Biochemist: The binder covers a surface of strands and loops on a Flavobacterium LytR/AlgR family response regulator, where hydrophobic side chains lie among polar and charged ones.

The target is: MDNKKKKYILISSFDKVDFIQVDQIICCVADGRYTSIFTLDGKEHVACQNLGKYEDDLNDEIFFRIHQSYIVNVSHICRIKKNEGFFCEMSNNMTLPISSRKQKGFREFIGLK

The starting minibinder is: QVFTEEQIQAYIDELKAEVEKLRPKLSKKELDNPKGKYNDWHILVMRVARASAALTELKKANQ

Computed backbone of the complex, before any changes:
Amino acid sequence: MDNKKKKYILISSFDKVDFIQVDQIICCVADGRYTSIFTLDGKEHVACQNLGKYEDDLNDEIFFRIHQSYIVNVSHICRIKKNEGFFCEMSNNMTLPISSRKQKGFREFIGLK
Amino acid sequence: QVFTEEQIQAYIDELKAEVEKLRPKLSKKELDNPKGKYNDWHILVMRVARASAALTELKKANQ
Repeated sequence: MDNKKKKYILISSFDKVDFIQVDQIICCVADGRYTSIFTLDGKEHVACQNLGKYEDDLNDEIFFRIHQSYIVNVSHICRIKKNEGFFCEMSNNMTLPISSRKQKGFREFIGLK
Repeated sequence: QVFTEEQIQAYIDELKAEVEKLRPKLSKKELDNPKGKYNDWHILVMRVARASAALTELKKANQ
């Protein structure tokens, strides 16, 4: 057995299942009933499951559900904007809000006061 | 039309400017329960993500 832990999730679409390393995931975005998962290689994976499913699957030290619509990988946050709201700027140029209810938990998660 | 890396980056920058223009107009209510201007903002953010994906693909093709 390999002692080095590489974590994968399965992203199910209508015609295939992709095995994606979790550290390659930038963020997961609710898009209607589907979830768009953006990865570092520039791909968008459209999953047939809702965001809540991925919140459960990505129960890991580097993922946080910052919003009803967004889960982020904190390893791929480039900047947190604290003026005029509270937003994560992601490595793929997305600017994602941290909802009011999530702000305290998010600060604790990343060690920010 | 065929786009260069520079043209796609310029488009991304333009979209990001529009995102920043809308960001202060999002109320706490809209951020917590998506509606109104949140939908306009969300559309722009998704366009940024998809344009960024296209740029990444183009950079790989130009290697």

Structural biologist: Every structure and outcome here is computed, with nothing measured. We compare each mutant with the template, the best design so far.

Biochemist: Does E20K+W41F help, hurt or make no difference?

Structural biologist: It hurts predicted binding. In the template, binder Glu20 forms a salt bridge with target Lys81, and binder Trp41 lies against target Tyr70, Phe87, Thr95, Leu96 and Pro97. The mutant has no reliable placement. Lysine facing lysine may repel, but the smaller ring could also contribute.

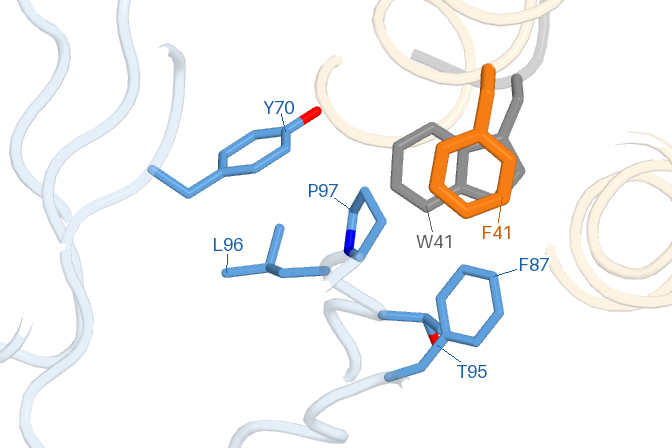
W41F beside target Tyr70, Phe87 and Pro97, with the old side chain gray, the new one orange and target residues blue. The close-ups each come from a single predicted structure, whose polar contacts are dashed; a bond that most other predictions lack is treated as absent in the text.

Biochemist: Would A49S+S52N disrupt binding?

Structural biologist: Yes, severely, the model predicts. Binder Ala49 rests on target Phe38 and Met94, while binder Ser52 hydrogen-bonds to target Asn93 and the Asn92 backbone. Added polarity at the first site or bulk at the second might explain why no clear complex emerges.

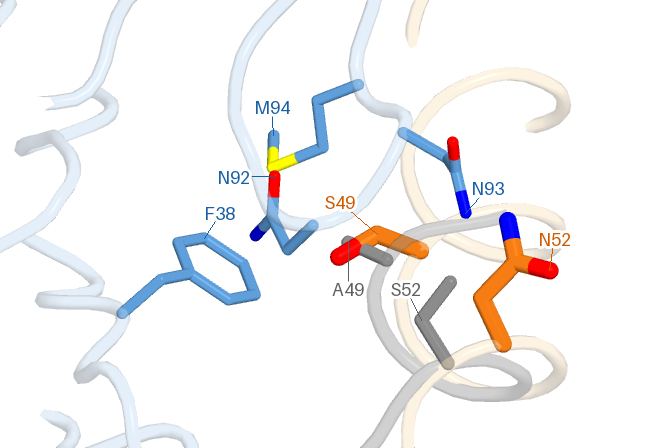
A49S+S52N with target Phe38, Asn92, Asn93 and Met94.

Biochemist: How does Y38M compare with the template?

Structural biologist: It probably falls far short. Binder Tyr38, in the third helix, leans on target His67 and Tyr70 and hydrogen-bonds to Ser69 and Tyr70. With methionine the docking is uncertain, suggesting that a flexible chain cannot replace the flat ring.

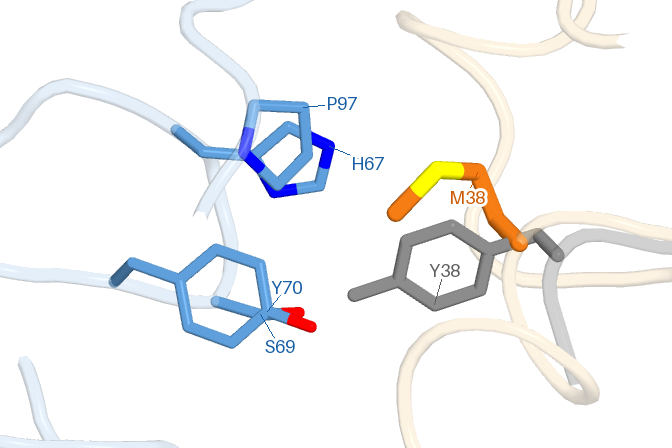
Y38M with target His67, Ser69 and Tyr70.

Biochemist: How would you rate D32H?

Structural biologist: It hurts badly in the prediction. Binder Asp32, in the second helix, hydrogen-bonds to the side chain and backbone of target Ser100. Histidine gives no dependable pose, presumably because its ring cannot reproduce the compact carboxylate's geometry.

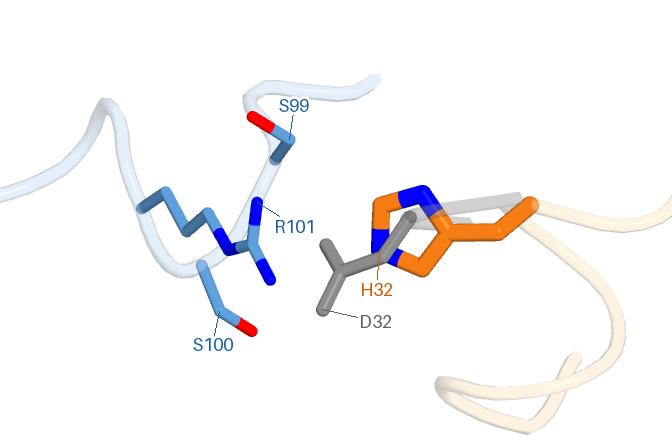
D32H with target Ser99, Ser100 and Arg101.

Biochemist: Would D32E+A49G interfere with binding?

Structural biologist: Yes, predicted binding weakens, and the pose is unresolved. Glutamate keeps the charge but may overreach target Ser100. Glycine removes the methyl facing target Phe38 and Met94 and can loosen a helix. Either could be responsible.

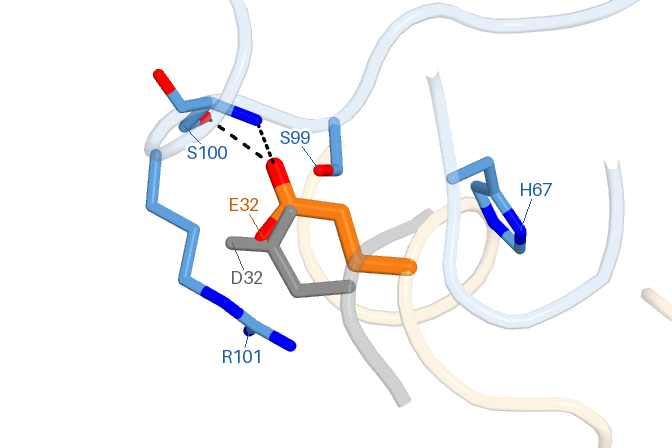
D32E with target His67, Ser99 and Ser100.

Biochemist: How does L31K measure up?

Structural biologist: It probably does much worse. Binder Leu31 nestles against target Phe87 and Pro97, and its backbone hydrogen-bonds to target His67. The model cannot place the mutant reliably, plausibly because lysine brings charge to a greasy patch.

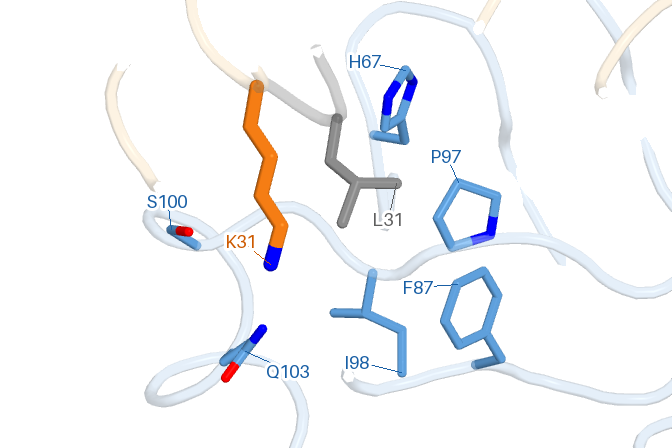
L31K laid onto the template's pose, with target His67, Phe87 and Pro97.

Biochemist: What is your rating for I12H+V45L?

Structural biologist: Very harmful to predicted binding, with no settled pose. Binder Ile12 touches target Asn93, and binder Val45 touches target Met94. Histidine adds polarity and leucine may crowd the interface, but their effects cannot be separated.

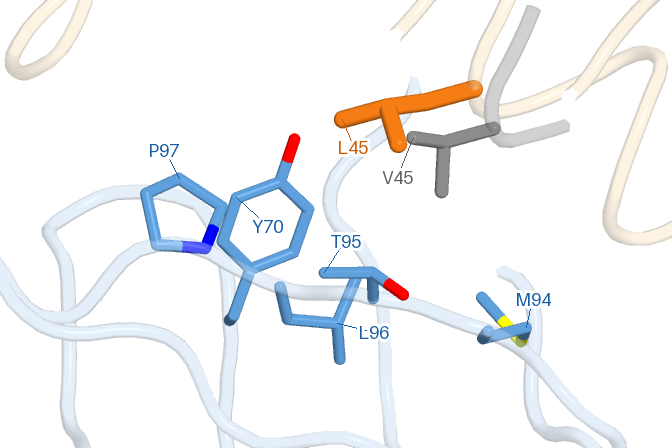
V45L with target Tyr70, Met94 and Leu96.

Biochemist: Would R23N disturb binding?

Structural biologist: Yes, the predicted loss is large. Despite the nearby positive charge of target Lys81, binder Arg23 reaches from the first helix to lie on target Phe87 and hydrogen-bond to the Asn83 and Glu84 backbones. Asparagine is probably too short, and the docking becomes doubtful.

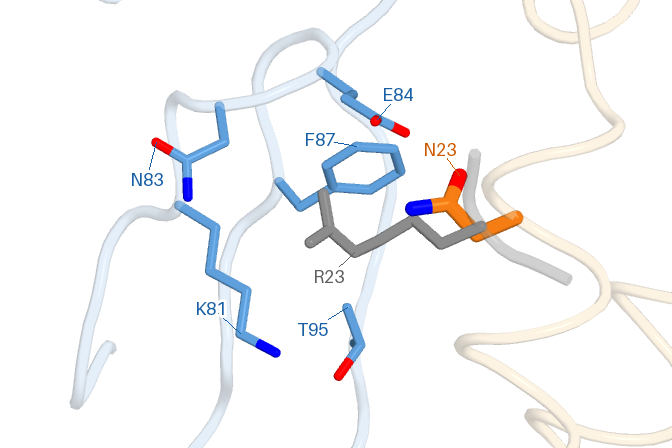
R23N with target Lys81, Asn83, Glu84 and Phe87.

Biochemist: How does N33S+Y38F compare?

Structural biologist: It probably outperforms the template, and replaces it. Binder Phe38 gives up tyrosine's hydrogen bonds but fits against target His67, Ser69 and Tyr70, so the ring seems to matter more than the hydroxyl. Binder Ser33 grazes target His67, where asparagine had no steady contact. Binder His42 also switches its hydrogen bond from target Tyr70 to Asp31. Neither mutation can take sole credit.

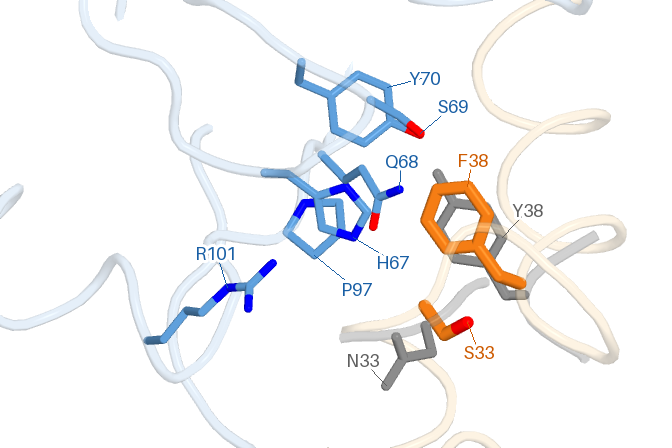
N33S+Y38F with target His67, Ser69 and Tyr70.

Biochemist: Is D32A helpful, harmful or neutral?

Structural biologist: Very harmful, by prediction. Binder Asp32 sits against target Ser99 and Ser100, and alanine cannot make its side-chain hydrogen bonds to Ser100. No trustworthy pose remains, suggesting that small size alone is insufficient here.

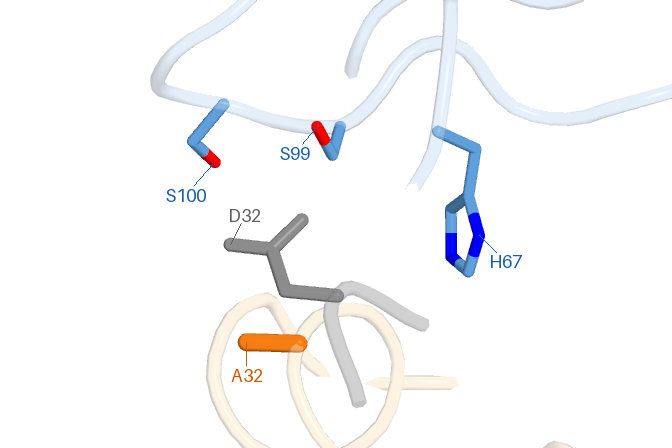
D32A laid onto the template's pose, with target His67, Ser99 and Ser100.

Biochemist: Would E57Q disrupt binding?

Structural biologist: No, it greatly enhances predicted binding and becomes the template. Binder Glu57, late in the third helix, only brushes target Gly42 and Lys43. Glutamine settles onto Gly42 and hydrogen-bonds to the target Asp41 backbone, and binder Thr56 now touches Asp41 too. The likely advantage is that an amide can donate a hydrogen bond where a carboxylate cannot.

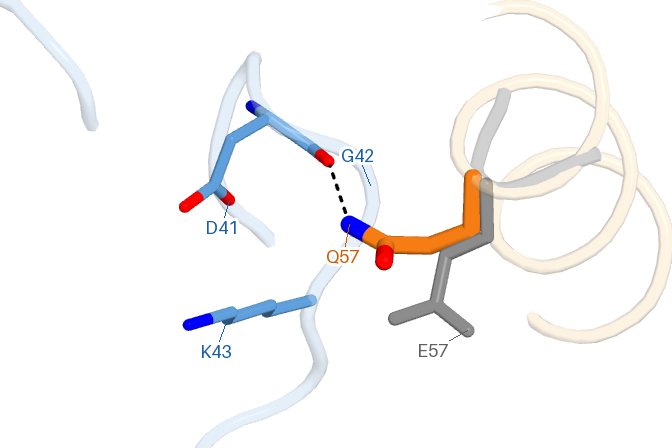
E57Q with target Asp41, Gly42 and Lys43.

Biochemist: How does E20V fare against that?

Structural biologist: It probably matches the template, which stays. Binder Val20 loses the salt bridge to target Lys81 and finds no steady partner, so that bridge appears dispensable.

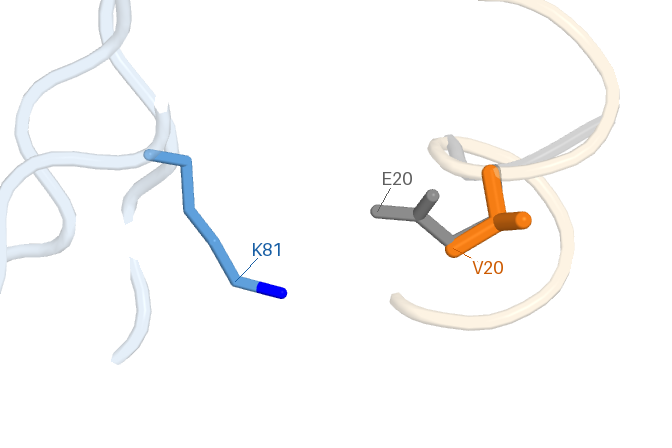
E20V with target Lys81.

Biochemist: How do you rate P34T+Q57Y?

Structural biologist: It hurts predicted binding greatly. Binder Thr34 touches target Gln68 as proline does, but binder Tyr57 loses glutamine's hold on target Asp41 and Gly42. That loss is a plausible cause, though removing proline may also loosen the binder's loop.

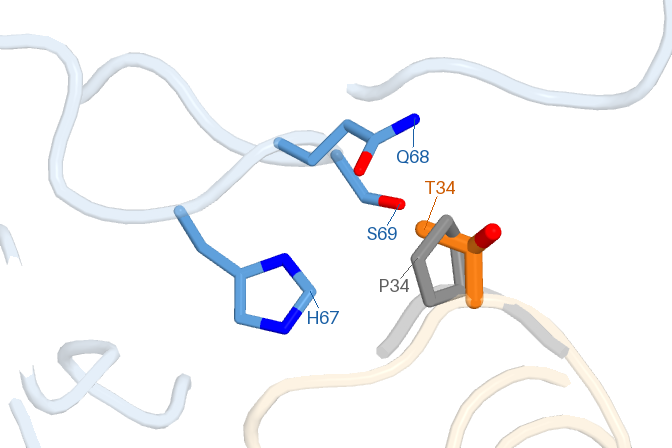
P34T with target His67, Gln68 and Ser69.

Biochemist: Would P24K+W41F upset binding?

Structural biologist: No, predicted binding looks about the same, and we keep the template. Binder Lys24, like proline, merely skims target Glu84. Binder Phe41 retains target Pro97 but loses tryptophan's contacts with Phe87 and Thr95, including a backbone hydrogen bond. The contacts don't explain why this costs so little.

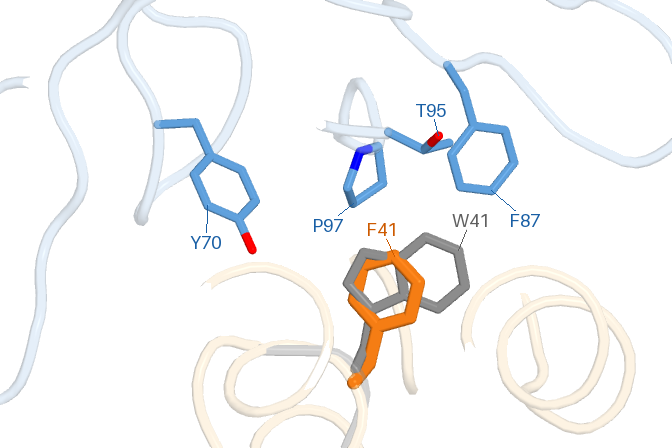
W41F with target Phe87, Thr95 and Pro97.

Biochemist: Where does A49Y stand against the template?

Structural biologist: Probably far below it. Binder Ala49 fits against target Phe38 and Met94, where there is likely no room for a tyrosine ring. The model finds no convincing arrangement.

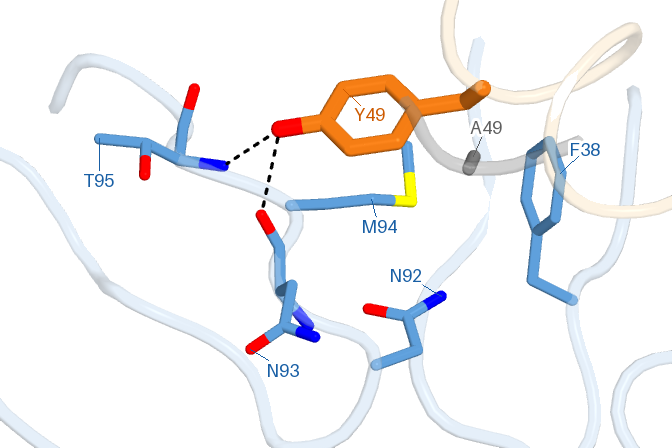
A49Y with target Phe38, Asn93 and Met94.

Biochemist: Does I43S+T56V help or hurt?

Structural biologist: It helps predicted binding and is carried forward. Binder position 43 has no steady target contact before or after, and binder Val56 covers target Asp41 and Gly42 as threonine does. Binder His42 regains its hydrogen bond to target Tyr70, and binder Val45 its contact with target Met94. The fit may shift subtly, but we cannot say which mutation is responsible.

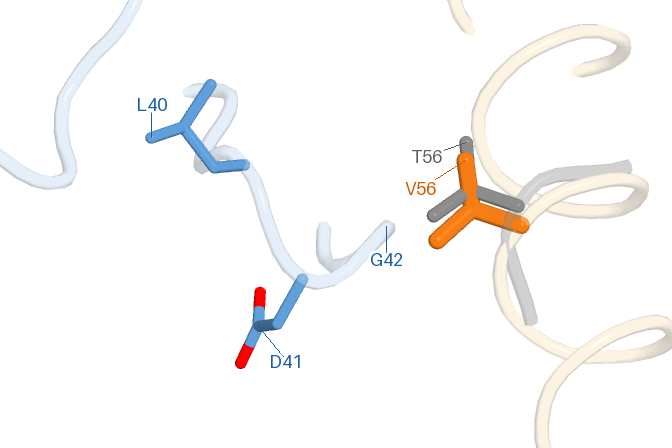
T56V with target Leu40, Asp41 and Gly42.

Biochemist: Would R23E+A49V disrupt binding?

Structural biologist: Yes, drastically in the prediction, leaving the pose undetermined. Glutamate cannot donate binder Arg23's hydrogen bond to the target Asn83 backbone, while valine may crowd target Phe38 and Met94. Either could suffice.

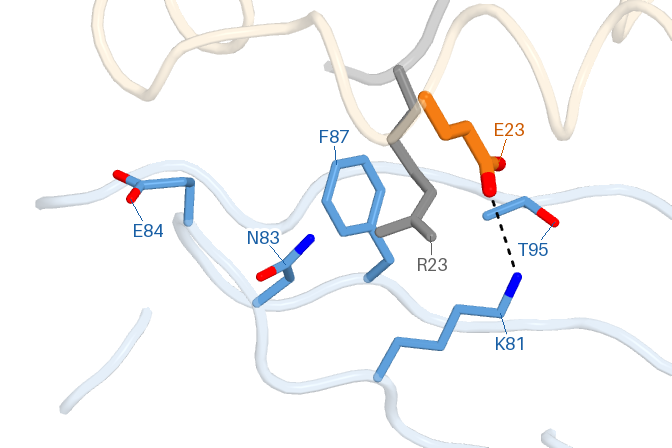
R23E with target Lys81, Asn83 and Phe87.

Biochemist: How does K16I+S52D compare?

Structural biologist: It probably underperforms by a wide margin. Binder Ile16 still touches target Asn93 but lacks lysine's hydrogen bond. Binder Asp52 keeps serine's bond to Asn93 but loses the one to the target Asn92 backbone. Binder His42 also lets go of target Asp31. These losses may add up, though neither mutation is isolated.

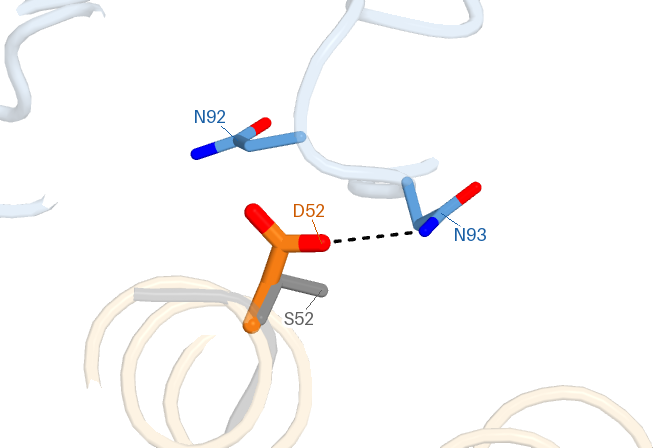
S52D with target Asn92 and Asn93.

Biochemist: Which design is best overall?

Structural biologist: The one carrying N33S+Y38F, E57Q and I43S+T56V. It is predicted to bind far better than the start, with a confidently modelled interface.

Its sequence is: QVFTEEQIQAYIDELKAEVEKLRPKLSKKELDSPKGKFNDWHSLVMRVARASAALVQLKKANQ

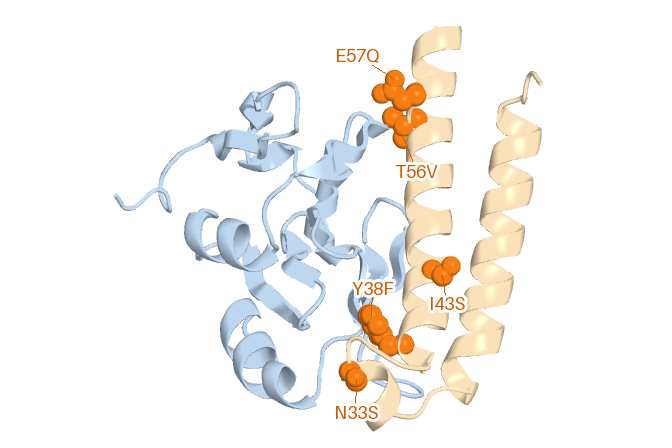
The final complex, with the target pale blue, the binder pale orange and side chains that differ from the start as orange spheres.

Biochemist: So what does this target want from a binder?

Structural biologist: The predictions favor hydrophobic packing edged by well-placed hydrogen bonds. On the binder, that means leucine at 31 against target Phe87 and Pro97, an aromatic ring at 38 against target His67 and Tyr70, and alanine at 49 against target Phe38 and Met94. Around these, they favor Arg23 reaching the target Asn83 backbone, Asp32 at target Ser100 and Gln57 at the target Asp41 backbone.

The evidence for binder Lys16, Val45, Ser52 and Val56 is less direct, coming from paired mutations. Binder position 20 tolerates valine, and 41 accepts phenylalanine in one pairing. The predictions argue against charge at 31, losing the ring at 38, bulk at 49, and replacing Arg23 or Asp32 with side chains that cannot make the same hydrogen bonds.